# Reading an antibody interface, one variant at a time

An arginine just after two consecutive glycines marks a loop on the target, a DUF7793 domain-containing protein from Chitinophagaceae. The binder is an antibody Fv. Every structure and outcome here comes from computation, and none has been measured.

Target: MELDTPYLHLRIKDNLLVGTYPGNLHIDLDIAHAIVRTRLSFTGGRNMPSIIMSQGVVSMDKPAREYLASEEGTLGLSASAIVVSSPFSRFLGNFFLRVNKPRKMPVKIFTDRLRAEEWLQQFIQQD

Starting design: VH: QVQLVQSGAEVKKPGASVKVSCKAFGYTFIDHVIHWVRQAPGQGLEWVGWIYPKIDFTNYAQKFQGRVTMTRDTSISTAYMELSRLRSDDTAVYYCARNNRNTAALEIWGQGTMVTVSS VL: DIQMTQSPSSVSASVGDRVTIACRASESISNPVNWYQQRPGKAPQLLIYAASRLQSGVPSRFSGSGSGTDFTLTINSLQPEDFATYYCQQSFAGVTTFGGGTKLEIK

Numbering runs sequentially along each chain. At the start, heavy CDR-H2 lies against the target helices around Leu40 and Glu72, CDR-H3 meets the Arg46 loop, and light CDR-L3 reaches target Met1, Ser41 and Phe42. Each variant is built on and compared with the template, the best design so far.

## Variant 1

Q: Do heavy F57W and light A93S improve recognition of the target?

A: No, predicted recognition worsens. In the template, heavy Phe57 rests on target Arg37, Leu40 and Ser41, and light Ala93 on target Phe42. The variant cannot be placed reliably, so neither the larger ring nor the added hydroxyl can be blamed.

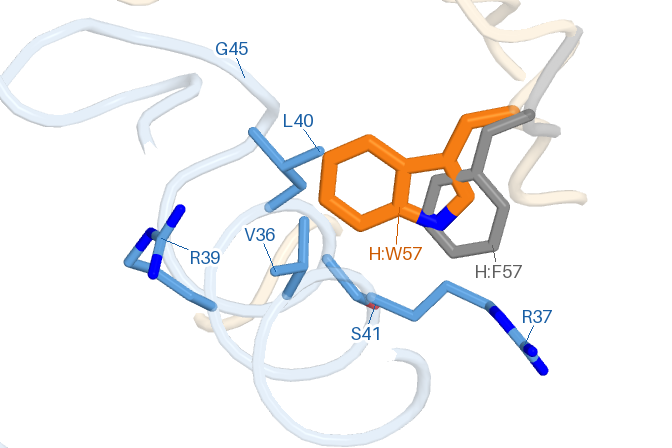
Heavy F57W overlaid on the template's pose (old side chain gray, new orange), with target Arg37, Leu40 and Ser41 in blue. Throughout, dashed lines are the polar contacts of just the one model drawn; the description keeps to bonds found in a majority of the models.

## Variant 2

Q: How would you describe the impact of light S30Y and G94N on binding?

A: Negative, the model predicts. Light Ser30 grazes target Met1, Ile12 and Asn15, while light Gly94 makes backbone hydrogen bonds with target Ser41 and Phe42. Larger residues may crowd these spots, though the new pose is uncertain.

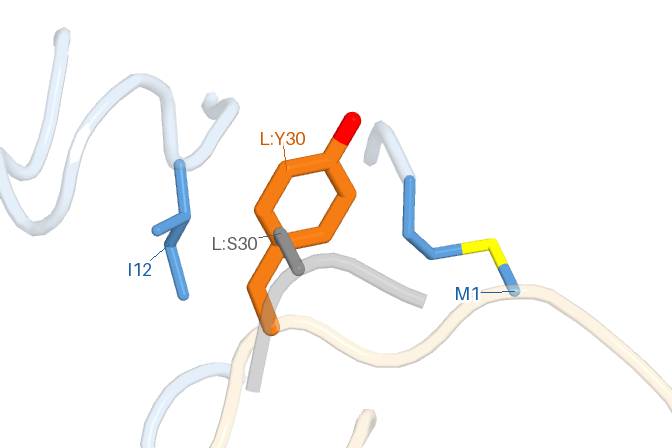
Light S30Y beside target Met1 and Ile12.

## Variant 3

Q: If light S30F were made alone, would binding suffer?

A: Yes, predicted binding suffers. No dependable pose emerges, but this single mutation suggests that an aromatic ring suits the edge near target Met1 and Ile12 less well than a small, polar serine.

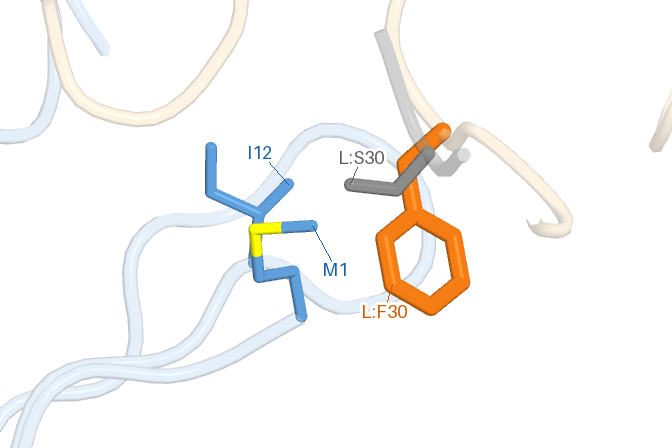
Light S30F beside target Met1 and Ile12.

## Variant 4

Q: Do heavy N102Y and light G94Y confer better recognition?

A: No, modelled recognition declines. Heavy Asn102 skims target Arg46, Asn47 and Asp127, and light Gly94 lies against the target backbone. Tyrosine may be too bulky at either position, but its contacts are unresolved.

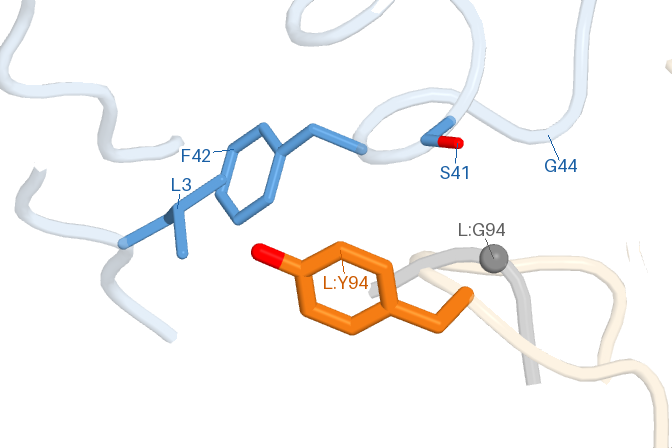
Light G94Y with target Ser41, Phe42 and Gly44.

## Variant 5

Q: What is the impact of heavy Y52F and F57Y on binding?

A: Negative, by prediction. One binder ring loses a hydroxyl near target Leu40 and Leu75, and the other gains one near Arg37, Leu40 and Ser41. Without a trustworthy pose, the cause stays open.

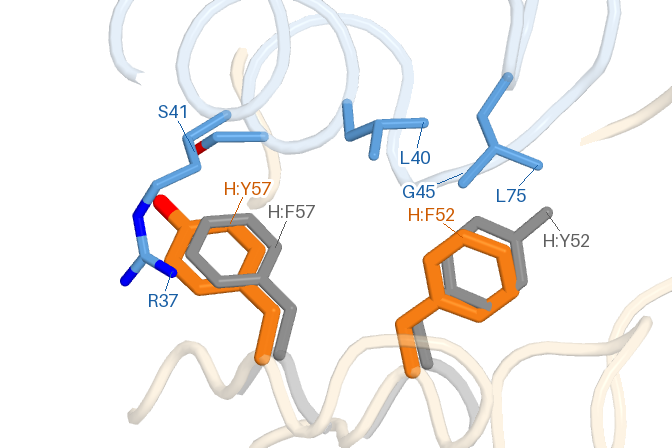
Heavy F57Y and Y52F with target Arg37, Leu40, Ser41 and Leu75.

## Variant 6

Q: Would binding suffer with heavy R101L?

A: Yes, it is expected to. Heavy Arg101 pairs its backbone with that of target Asn47, which leucine could also do. That contact does not explain the loss, and the variant's placement is unclear.

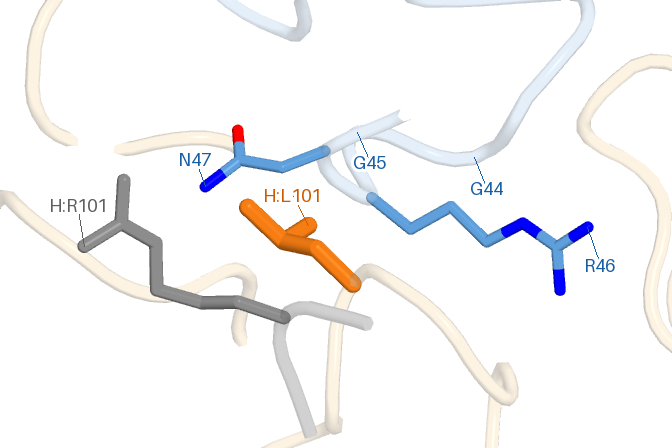
Heavy R101L overlaid on the template's pose, with target Gly45, Arg46 and Asn47.

## Variant 7

Q: Do heavy I55N and N59S improve recognition?

A: No, computed recognition worsens. Heavy Ile55 leans on target Glu72 and Leu75, while heavy Asn59 only brushes target Ser41. Losing nonpolar packing is a plausible cost, though no reliable pose confirms it. The starting design remains the template.

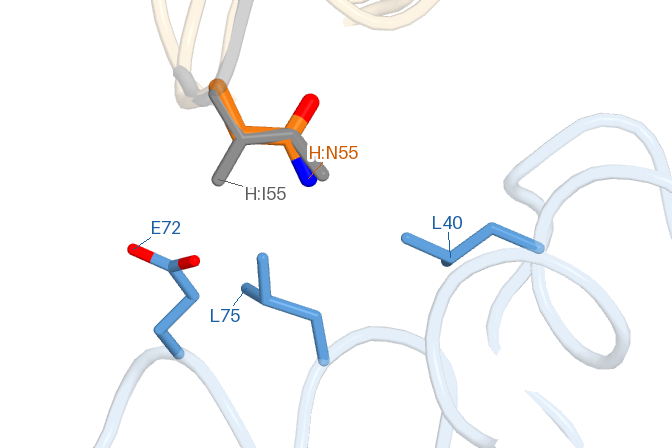
Heavy I55N overlaid on the template's pose, with target Leu40, Glu72 and Leu75.

## Variant 8

Q: How does heavy N99Q affect binding?

A: The predicted effect is strongly positive. In CDR-H3, Asn99 scarcely reaches target Gly44, whereas Gln99 hydrogen-bonds to its backbone. One extra methylene apparently brings the amide within range. Heavy Tyr52 also gains packing against target Gly45. This variant becomes the template.

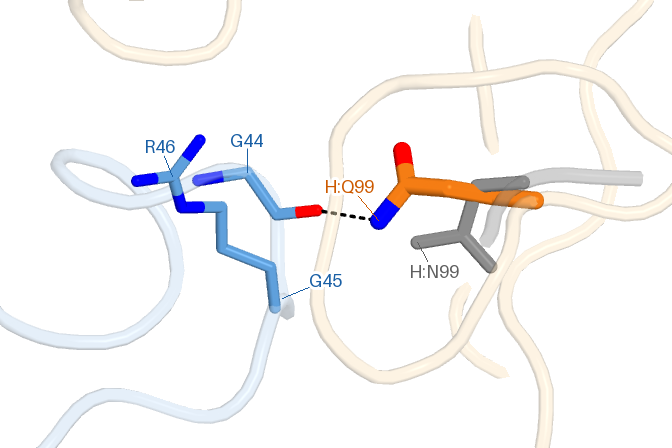
Heavy N99Q with target Gly44, Gly45 and Arg46.

## Variant 9

Q: If light G94E were made, would binding suffer?

A: Yes, predicted binding suffers greatly. Light Gly94's backbone hydrogen bond with target Ser41 gives way to simple packing, and heavy Tyr52 loses target Gly45. A side chain here probably obstructs the close approach that glycine allows, consistent with variants 2 and 4.

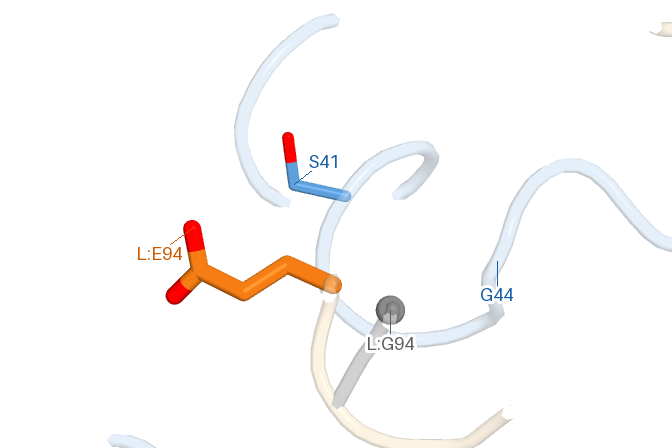
Light G94E with target Ser41 and Gly44.

## Variant 10

Q: Do heavy R101Q and light A93V confer improved recognition?

A: Yes, modelled recognition improves. Heavy Gln101 keeps the backbone pairing with target Asn47 and adds a hydrogen bond to the Gly45 backbone. Light Val93 trades alanine's backbone bond with target Phe42 for packing on Met1.

Heavy Trp50, heavy Ala104 and light Ile2 gain contact with target Leu40, Arg46 and Met1, respectively, while light Gly94 loses its bond to target Ser41. The new amide, the added nonpolar contact or both may help. Both mutations enter the template.

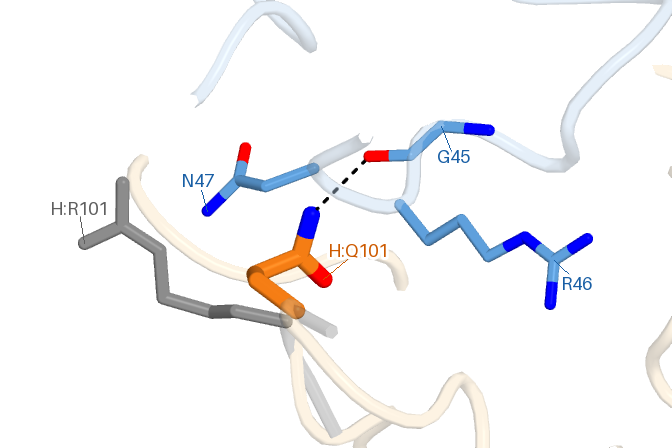
Heavy R101Q with target Gly45, Arg46 and Asn47.

## Variant 11

Q: How would you describe the impact of heavy F57L and light P32N?

A: Positive for predicted binding. Heavy Leu57 still covers target Arg37 and Leu40 but releases Ser41. Light Pro32 hardly meets target Asn15 and Arg46, whereas light Asn32 hydrogen-bonds to both, using polar groups that proline lacks.

Heavy Ile55, heavy Asn59 and light Glu27 gain hydrogen bonds to target Arg37, Ser41 and Met1, respectively. Heavy Trp50 leaves target Leu40, and light Ser30 loses a bond to target Asn15. Neither mutation is isolated, and both carry forward.

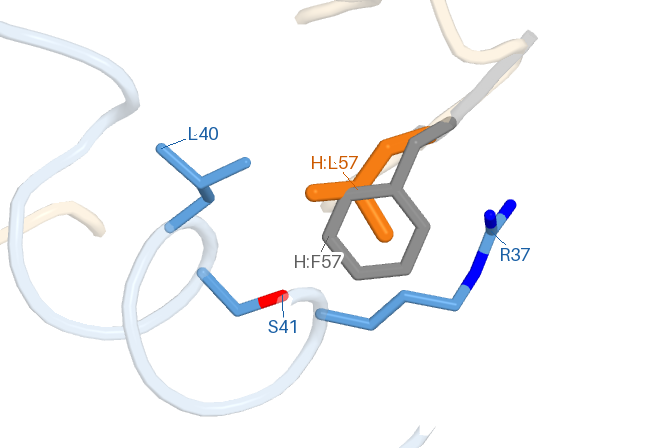
Heavy F57L with target Arg37, Leu40 and Ser41.

## Variant 12

Q: Would binding suffer with heavy I55V and light F92L?

A: No, it is predicted to hold steady. Heavy Val55 retains packing on target Glu72 and Leu75, and light Leu92 on target Ile12. Their backbone bonds to target Arg37 and Arg46 persist, though light Glu27 loses target Met1. Smaller nonpolar side chains seem sufficient, but the template stays unchanged.

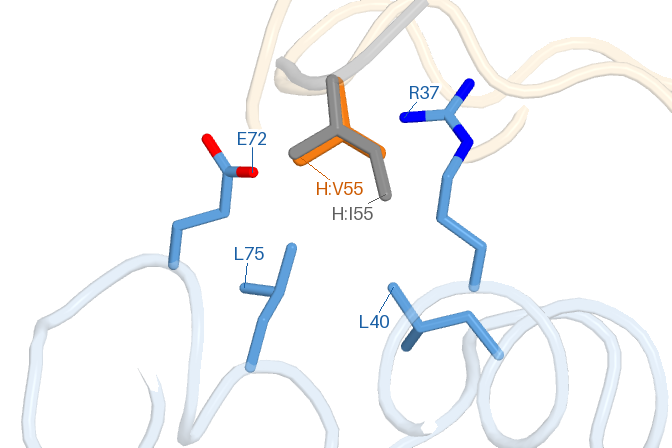
Heavy I55V with target Arg37, Glu72 and Leu75.

## Variant 13

Q: Do heavy Y52F and light F92H improve recognition?

A: No, computed recognition is essentially unaffected. Heavy Phe52 still lies against target Gly45 and Leu75, so the hydroxyl looks dispensable. Light His92 preserves the packing on target Ile12 and the backbone bond to Arg46. Neither mutation is kept.

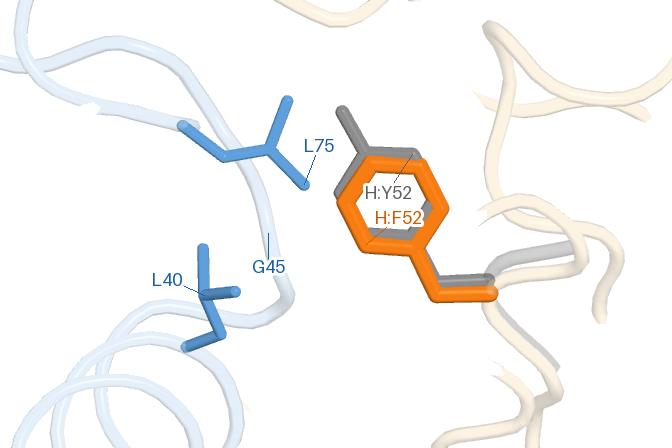
Heavy Y52F with target Leu40, Gly45 and Leu75.

## Variant 14

Q: What impact do heavy W50L and light R53K have on binding?

A: Negligible, the model suggests. Heavy Leu50 keeps target Gly44 but loses Ser41. Light Lys53 gives up arginine's bond to the target Gln126 backbone and most contact with Asp127. New contacts may compensate: heavy Ile55 with target Leu40, and heavy Leu57 and Asn59 with target Ser41. The template stands.

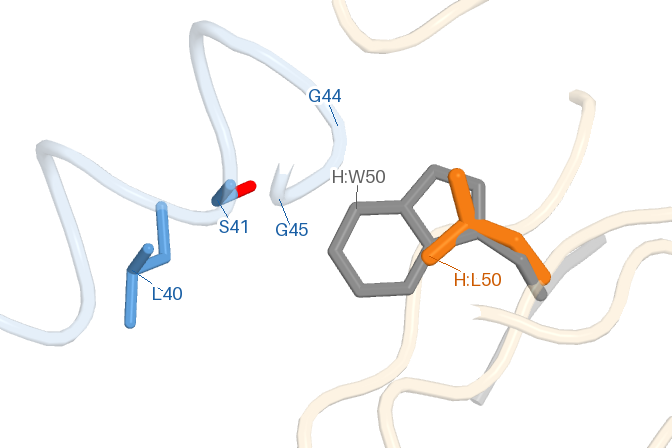
Heavy W50L with target Leu40, Ser41 and Gly44.

## Variant 15

Q: If heavy Y52T and light N32L were made, would binding suffer?

A: Yes, predicted binding weakens. Heavy Thr52 loses the ring's packing on target Gly45 and Leu75. Light Leu32 touches target Arg46 but cannot reproduce asparagine's hydrogen bonds to it and Asn15. Light Ser30 regains target Asn15, while light Glu27 loses target Met1. Either mutation could be responsible, and neither is kept.

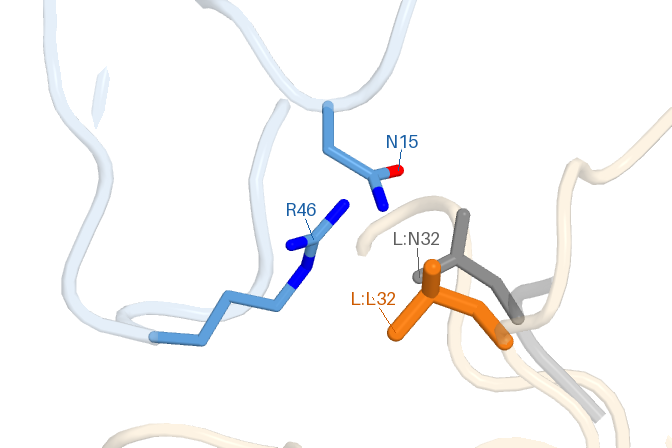
Light N32L with target Asn15 and Arg46.

## Variant 16

Q: Do heavy V33Q and I55W confer improved recognition?

A: No, modelled recognition worsens sharply. Heavy Gln33 bonds to the backbone of target Gly44, which valine only grazes. Heavy Trp55 meets target Val36 and Arg37 and hydrogen-bonds to Glu72, but loses Leu75 and the backbone bond to Arg37.

Heavy Tyr52, Lys54 and Asn59 also lose contacts with target Gly45, Leu75 and Ser41, respectively. Added bulk probably displaces these neighbours, outweighing the new bonds. The template is retained.

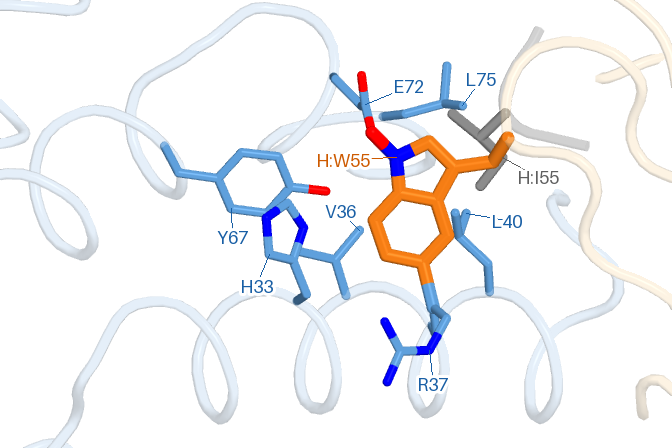
Heavy I55W with target Val36, Arg37, Glu72 and Leu75.

## The resulting design

Variant 11 is best overall, with predicted binding far better than the start's. It carries heavy F57L, N99Q and R101Q, plus light P32N and A93V.

Final design: VH: QVQLVQSGAEVKKPGASVKVSCKAFGYTFIDHVIHWVRQAPGQGLEWVGWIYPKIDLTNYAQKFQGRVTMTRDTSISTAYMELSRLRSDDTAVYYCARQNQNTAALEIWGQGTMVTVSS VL: DIQMTQSPSSVSASVGDRVTIACRASESISNNVNWYQQRPGKAPQLLIYAASRLQSGVPSRFSGSGSGTDFTLTINSLQPEDFATYYCQQSFVGVTTFGGGTKLEIK

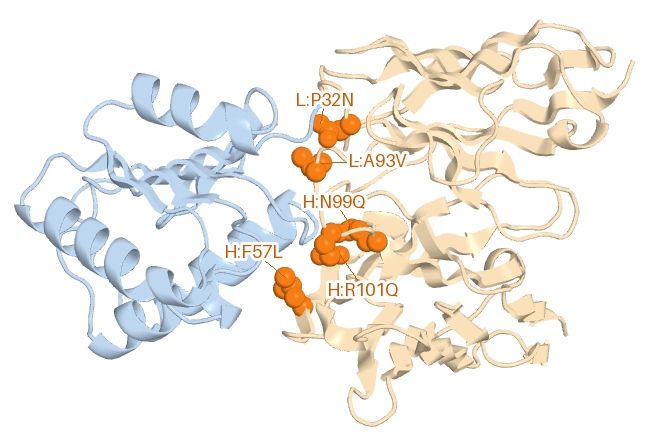
The final complex, with the target pale blue, the binder pale orange and side chains that differ from the start as orange spheres.

## What does this target want?

The predictions favor amide side chains along the target's Gly44 to Asn47 loop. Heavy Gln99, reaching the loop's backbone, has the clearest support. Heavy Gln101 and light Asn32 also hydrogen-bond there, though each arrives with a partner mutation.

Around the loop, they favor nonpolar packing: an aromatic ring at heavy 52, isoleucine or valine at heavy 55, leucine at heavy 57 and valine at light 93, all judged from paired mutations. Heavy Lys54 supplies a salt bridge to target Glu71, and light 92 appears tolerant.

Above all, they favor keeping glycine at light 94. They also discourage aromatics at light 30, leucine at heavy 101, and enlarging heavy 33 and 55 together.